# A nanobody against a Streptomyces helicase-associated domain

A helix-borne arginine stood out in this site: the starting nanobody met it with acidic side chains, an aromatic ring and its own backbone. The target was a helicase associated domain-containing protein from Streptomyces, possibly just one domain of it. All structures, and every gain, loss or neutral effect described here, were computed rather than measured.

Target sequence: MRRPRGTSNWAFTRGLRAARTFWRSHPHLDVPRTYKCTADGYPLDLGRWIRERRRNPAQLNREELDALQALDMRWA

Starting nanobody: EVQLQASGGGLVQAGGSLRLSCAASGRTFSIYLMAWFRQAPGKEREFVTAINWRGGSTSYTDSVKGRFTISRDNAKNTVYLEMNSLKPEDTAVYYCATAEDNFRRYVVNAYLYDYWGQGTQVTVSS

Co-folded model of the target and the binder:
Amino acid sequence: MRRPRGTSNWAFTRGLRAARTFWRSHPHLDVPRTYKCTADGYPLDLGRWIRERRRNPAQLNREELDALQALDMRWA
Amino acid sequence: EVQLQASGGGLVQAGGSLRLSCAASGRTFSIYLMAWFRQAPGKEREFVTAINWRGGSTSYTDSVKGRFTISRDNAKNTVYLEMNSLKPEDTAVYYCATAEDNFRRYVVNAYLYDYWGQGTQVTVSS
Repeated sequence: MRRPRGTSNWAFTRGLRAARTFWRSHPHLDVPRTYKCTADGYPLDLGRWIRERRRNPAQLNREELDALQALDMRWA
Repeated sequence: EVQLQASGGGLVQAGGSLRLSCAASGRTFSIYLMAWFRQAPGKEREFVTAINWRGGSTSYTDSVKGRFTISRDNAKNTVYLEMNSLKPEDTAVYYCATAEDNFRRYVVNAYLYDYWGQGTQVTVSS
């Protein structure tokens, strides 16, 4: 899979793709703290990635916030 | 995995019409949404329109309502974008994209589309 042209936040896109894969198997984003996976051929600590964004939603722009909301992210 | 091939772009005068096609191949049974986005030089990619695979419901960005029509031929796994009354501000590279999930009100969010075509250039001159 190739990265889409014009995507401005590749780090977010990579984590979101992994989050979507988890969400398809577990229709929620309550990822275990130690859950790790591979995204775009490289290791990703998805548990940490999710936790960091859940703790600091103010640091996400509207598009990023909406994308996680679409995957049923619980914020508090 | 889904592969998308967009075609039908070109140069057209303002007021003219074009029809874009986006043919999907590969694991097409997993497609839930098909959409068109566009990117003008120096601007971010923006949502144009989407069609839902199951109900055929459509969404359009306000600036194209009444001028653009999205349709789908299920047998050919192809979506079409019929563009009428074209304006210079419609000039952009048009990308088709697919999503494997229903995102309802989030269909405008490019992050949620799984596969993307290479794009086709539409140029509208005055």

Numbering runs sequentially along each chain, not by an antibody scheme. The arginine was the target's Arg20, and the nanobody reached it and a neighbouring helix through its CDR3 loop. Each mutant was built on, and compared with, the best design so far, called the incumbent.

## CDR3 across the target's helices

The first mutant, E100D/D114H, altered the binder's salt bridges from Glu100 to the target's Arg24 and from Asp114 to Arg20. Predicted affinity was lower, and no reliable bound structure emerged. Shortening one acid while removing the other may have left the arginines poorly matched.

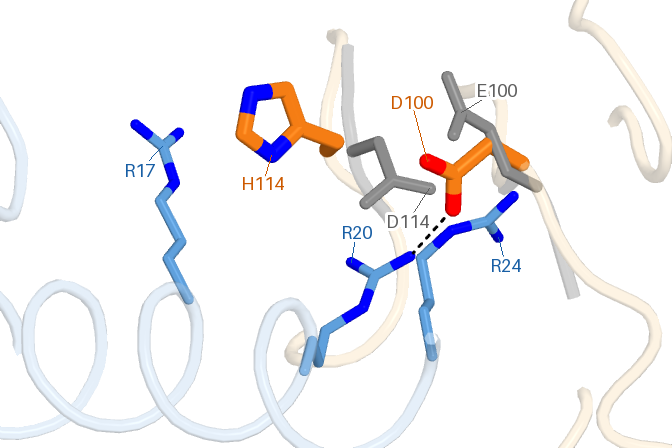
E100D/D114H near the target's Arg17, Arg20 and Arg24, with old side chains gray, new ones orange and target residues blue. Only one of the repeated predictions is pictured each time, with dashes for its possible hydrogen bonds; only those that persist from model to model count as bonds in the text.

L112Q replaced a binder leucine that lay against the target's Ala67 and Ala70 and hydrogen-bonded to Arg20 through its backbone. The substitution was expected to hurt. The mutant could not be placed with confidence, perhaps because alanine methyl groups offer a polar amide nothing to pair with.

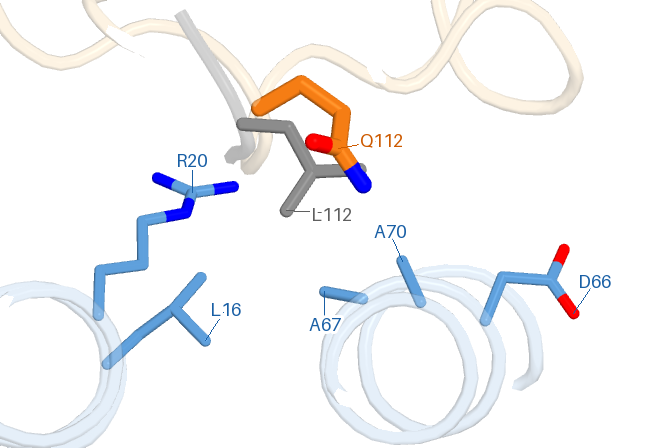
L112Q with the target's Leu16, Arg20, Ala67 and Ala70.

In Y106F/Y113F/D114M, the binder's Tyr106 had rested on the target's Asp66, Gln69 and Ala70, Tyr113 had grazed Arg20, and Asp114 had paired with it. This mutant was expected to be a weaker binder. Its placement was uncertain, and no single substitution could be blamed.

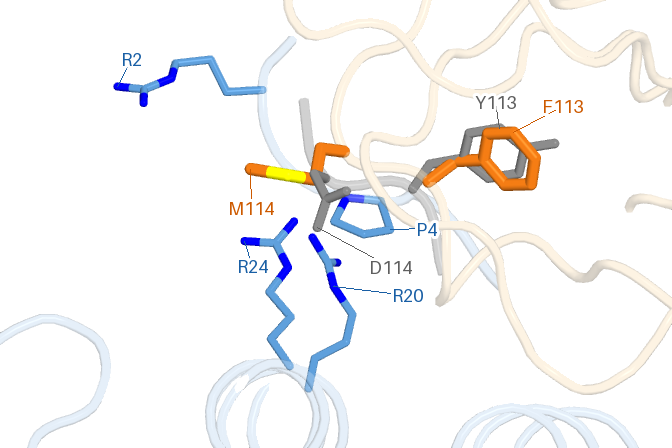
Y113F and D114M with the target's Arg2, Pro4, Arg20 and Arg24.

L33G/A110G removed the side chains of Leu33 in CDR1, which had no lasting target contact, and Ala110 in CDR3, which brushed the target's Glu63. Predicted affinity decreased, with no dependable model of the complex. The contacts did not explain this, though Leu33 may have supported the nanobody's own loops.

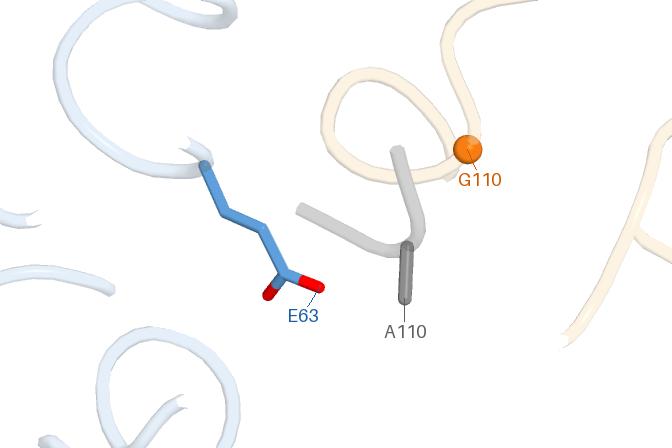
A110G beside the target's Glu63.

D101H/Y111H/Y115F changed the binder's Asp101, which bridged the target's Arg20 and Arg24 and touched Trp23; Tyr111, which lay against Phe12, Leu16, Glu63 and Glu64; and Tyr115, which skimmed Met1. The combination was expected to hurt, and its binding mode was unresolved. Histidine plausibly supplied neither the charge at 101 nor enough nonpolar surface at 111.

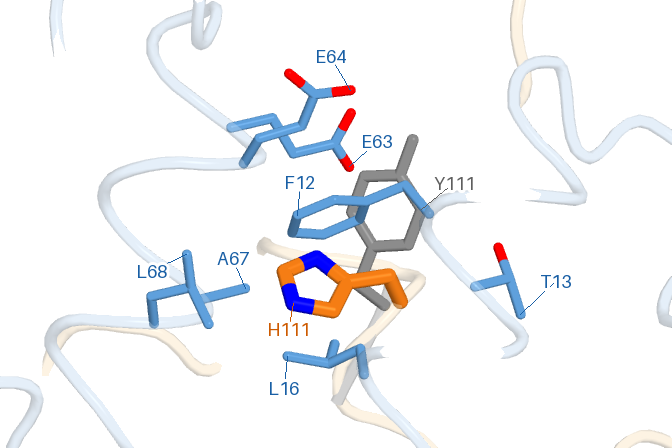
Y111H, laid onto the earlier design's pose, among the target's Phe12, Leu16, Glu63 and Glu64.

D114Y exchanged the binder's aspartate, paired with the target's Arg20, for an aromatic ring. Predicted affinity was essentially unchanged, and the incumbent stayed. The tyrosine packed against Arg17 and Arg20, and the backbone of the binder's Glu100 gained a hydrogen bond to Arg24, although Asp101 lost its bridge to Arg20. Aromatic rings associate well with arginine, which may have offset the missing ion pairs.

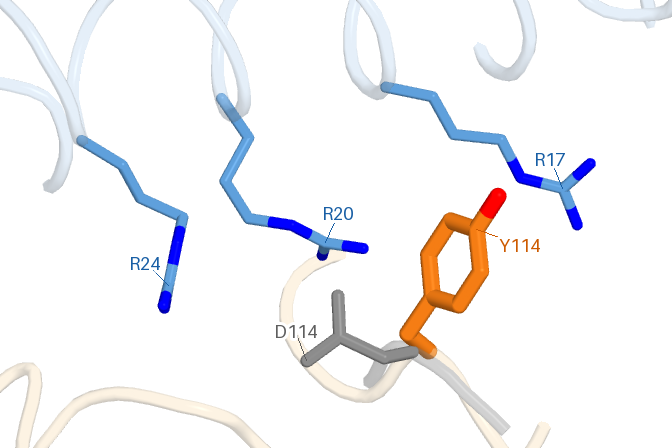
D114Y with the target's Arg17, Arg20 and Arg24.

D101W/Y111W put tryptophans in place of the binder's arginine-bridging aspartate and the tyrosine on the target's Phe12 and Leu16. Predicted affinity was lower. No trustworthy complex resulted; lost charge, added bulk or both could have been responsible.

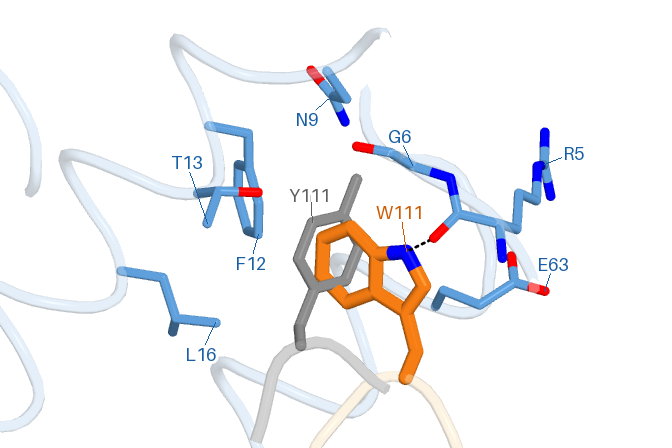
Y111W near the target's Phe12, Thr13, Leu16 and Glu63.

## The Glu63 helix and its surroundings

N109S/A110G shrank the binder's Asn109, which hydrogen-bonded to the backbone of the target's Glu63 and touched Ala67, and Ala110, which only brushed Glu63. Predicted affinity increased, and this mutant became the incumbent. Ser109 kept the hydrogen bond and nestled against Glu63, Asp66 and Ala67, while Gly110 added a backbone hydrogen bond to Glu63. The binder's Val108 reached Asp66 and Tyr111 reached Ala67, but Tyr106 left Asp66 and Gln69, and Glu100 lost its salt bridge. Smaller side chains probably let the loop settle closer to the helix, though neither substitution was tested alone.

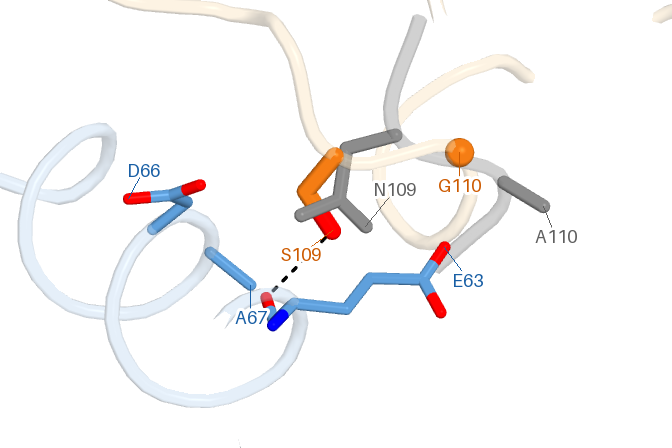
N109S/A110G against the target's Glu63, Asp66 and Ala67.

V107M/L112M lengthened the binder's Val107, at the edge of the target's Ala70, and Leu112, now lying on Leu16, Arg20 and Ala67. The pair was expected to hurt. Met107 found no stable partner, and Met112 shifted toward Ala70 and Leu71, keeping Ala67 but giving up Leu16 and Arg20, backbone hydrogen bond included. Leucine's branched shape may have fitted better between the helices.

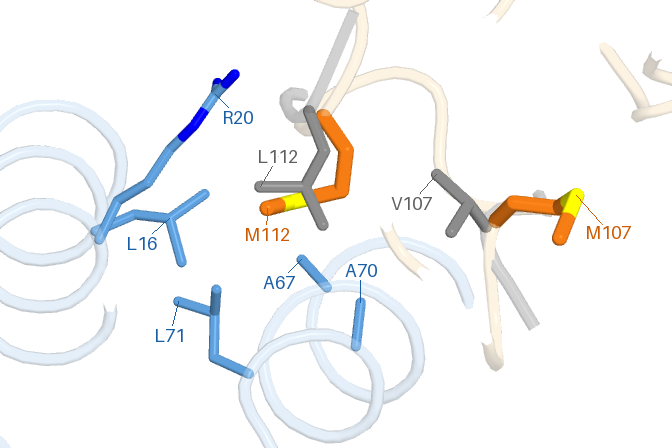
V107M/L112M with the target's Leu16, Arg20, Ala67, Ala70 and Leu71.

F103I/V107L/D114L replaced the binder's ring on the target's Trp23, Ala70 and Leu71, the valine beside Ala70, and the acid paired with Arg20. Predicted affinity was much lower, and the orientation was uncertain. Losing aromatic packing and a salt bridge together was a likely cause.

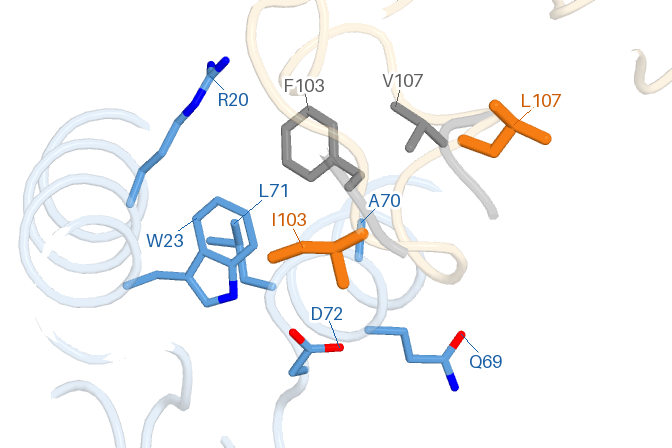
F103I and V107L, laid onto the earlier design's pose, near the target's Trp23, Ala70 and Leu71.

## Around Arg20

D114W changed only the binder's aspartate that paired with the target's Arg20. The mutant was expected to be a far weaker binder. Tryptophan packed on Arg20 but lacked the Arg17 contact tyrosine had made, and the binder's Asp101 lost its packing on Arg24. The larger ring may have been too awkward to repay the lost charge, although tyrosine had been tried in a different incumbent.

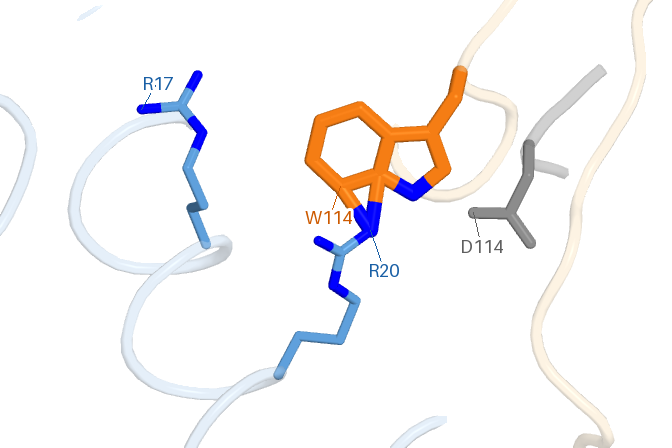
D114W beside the target's Arg17 and Arg20.

L112K introduced a positive charge where the binder's leucine touched the target's Leu16, Arg20 and Ala67. Predicted affinity decreased sharply, and no convincing complex was found. Lysine would presumably have carried its charge onto a nonpolar patch, next to an arginine that repelled it.

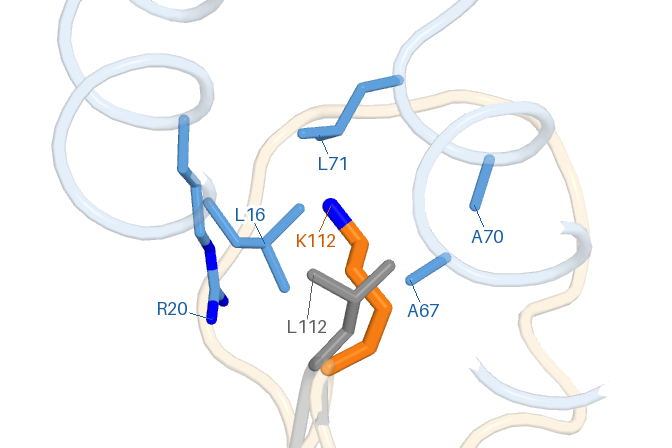
L112K, laid onto the earlier design's pose, among the target's Leu16, Arg20, Ala67 and Leu71.

D101G/V108Y removed the binder's acid spanning the target's Arg20 and Arg24 and enlarged the valine on Asp66. This was expected to hurt badly. The binding mode was unresolved, consistent with a need for Asp101, though the tyrosine may also have crowded the helix.

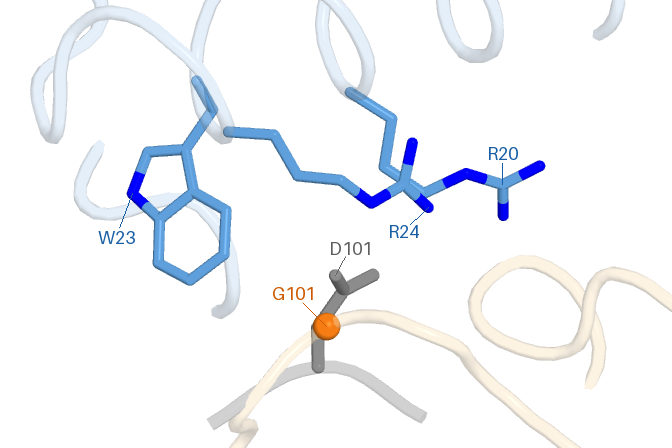
D101G with the target's Arg20, Trp23 and Arg24.

## The Phe12 patch and the rim

Y111L replaced the binder's tyrosine lying on the target's Phe12, Leu16, Glu63, Glu64 and Ala67. Predicted affinity was higher, and the substitution was carried forward. Leucine kept all those partners and added Ser8. The nanobody framework also met more of the target's N-terminal loop, with Gln39 touching Pro4 and hydrogen-bonding to the Arg5 backbone, and Glu44 touching Thr7, while Gly110 lost its bond to Glu63. A compact, wholly nonpolar side chain probably seated better here than the aromatic rings tried.

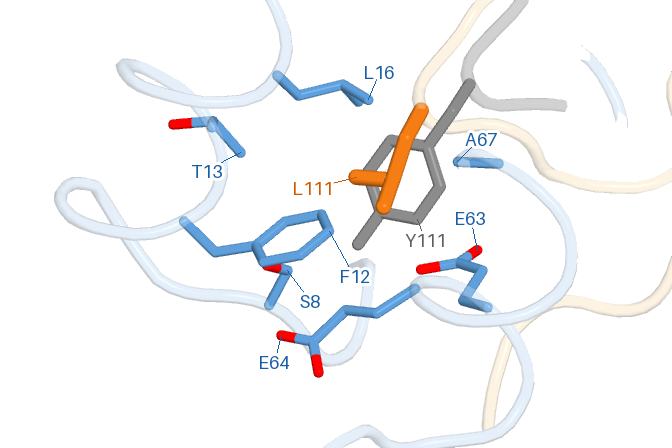
Y111L among the target's Ser8, Phe12, Leu16, Glu63, Glu64 and Ala67.

F29S/N102D/Y106F concerned the binder's Phe29 in CDR1 and Tyr106, neither now in regular contact with the target, and Asn102, which grazed Trp23. The mutant was expected to be a stronger binder and became the incumbent. The new residues made no additional contacts, so the interface did not explain the gain or show which substitution mattered.

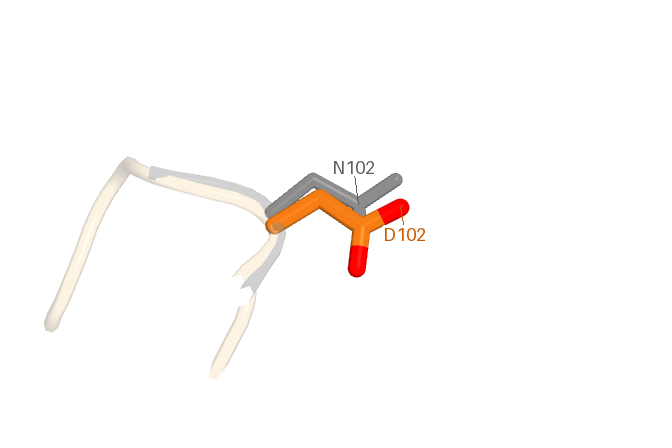
N102D, with no target residue close enough to be drawn.

L111Y/L112V restored the binder's tyrosine on the target's Phe12 patch and shortened the leucine touching Leu16, Arg20, Ala67 and Leu71. Predicted affinity decreased steeply. Tyr111 missed Ser8 and Ala67, and Val112 kept only Ala67 and the backbone bond to Arg20. Framework contacts with the N-terminal loop were lost as CDR3 gained others at Asp66, Gln69 and Ala70. Undoing Y111L probably contributed, and valine may have been too short to span the helices.

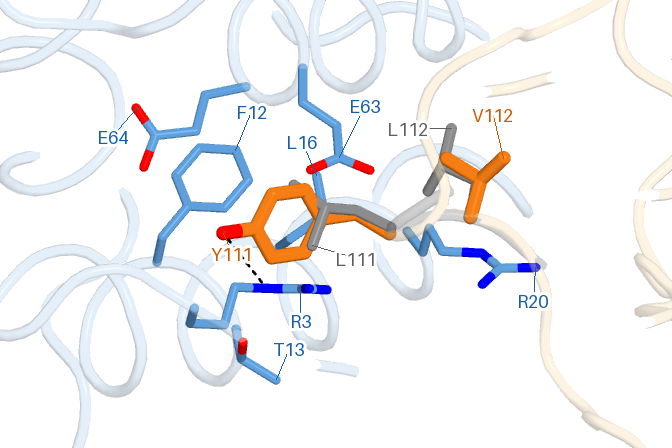
L111Y/L112V with the target's Phe12, Leu16, Arg20, Glu63 and Glu64.

D102Y placed a ring where the binder's aspartate skimmed the target's Trp23. It was expected neither to help nor to hurt, and was not kept. Tyrosine was just as peripheral; the binder's Arg104 gained a salt bridge with Asp72 while Arg105 lost a hydrogen bond to the Gln69 backbone. Negative charge at 102 therefore seemed dispensable.

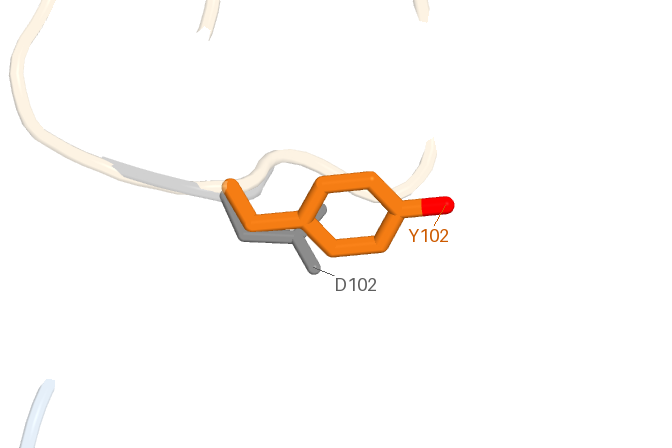
D102Y, with no target residue near enough to be shown.

## The span from Arg24 to Glu63

D101T/L111Y/L112V altered the binder's acid between the target's Arg20 and Arg24, along with both leucines on Leu16 and Ala67. Predicted affinity was far lower, with no credible bound arrangement. The two leucine substitutions had already been costly without it, so the threonine's share was unclear.

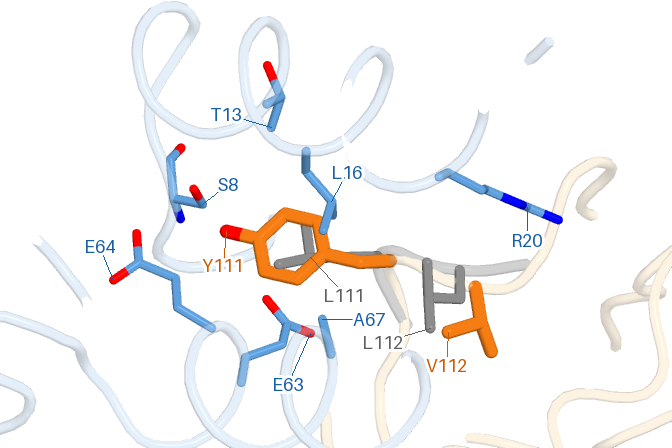
L111Y and L112V, laid onto the earlier design's pose, near the target's Leu16, Arg20, Glu63 and Ala67.

D101L/V108M/S109Y changed the same binder aspartate, the valine on the target's Asp66, and the serine tucked against Glu63, Asp66 and Ala67. A much weaker binder was expected, and its position could not be established. Leucine could not form the salt bridges, and tyrosine probably needed more room than the serine's niche offered.

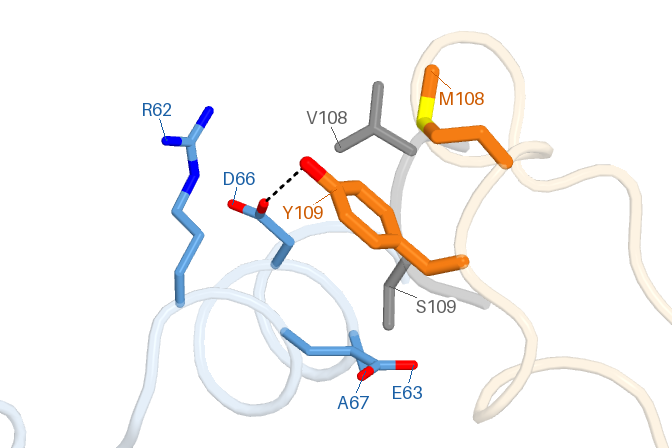
V108M and S109Y with the target's Arg62, Glu63, Asp66 and Ala67.

## What the site asks of a binder

The best design carried F29S/N102D/Y106F/N109S/A110G/Y111L. Its predicted affinity was far higher than that of the starting nanobody, and its interface was modelled with confidence.

Best design: EVQLQASGGGLVQAGGSLRLSCAASGRTSSIYLMAWFRQAPGKEREFVTAINWRGGSTSYTDSVKGRFTISRDNAKNTVYLEMNSLKPEDTAVYYCATAEDDFRRFVVSGLLYDYWGQGTQVTVSS

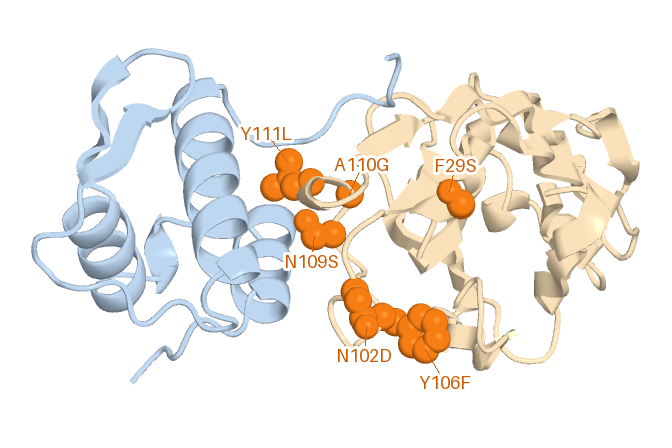
The whole final complex, target pale blue and binder pale orange, with side chains that differ from the start as orange spheres.

The predictions favored leucines at binder positions 111 and 112, covering the target's Phe12, Leu16, Ala67 and Leu71, and small residues at 109 and 110 beside the Glu63 helix. They favored keeping Asp101 between Arg20 and Arg24 and Phe103 on Trp23 and Leu71, although these were only ever changed in combinations. Opposite Arg20, position 114 suited aspartate and, in the starting design, tolerated tyrosine. Framework residues Gln39, Glu44, Arg45, Tyr95 and Trp116 completed the modelled interface along the N-terminal loop.

The predictions argued against polar or positively charged side chains at 112, aromatic rings at 111 and tryptophan at 114, and, less directly, against bulk at 109 or loss of the acid at 101.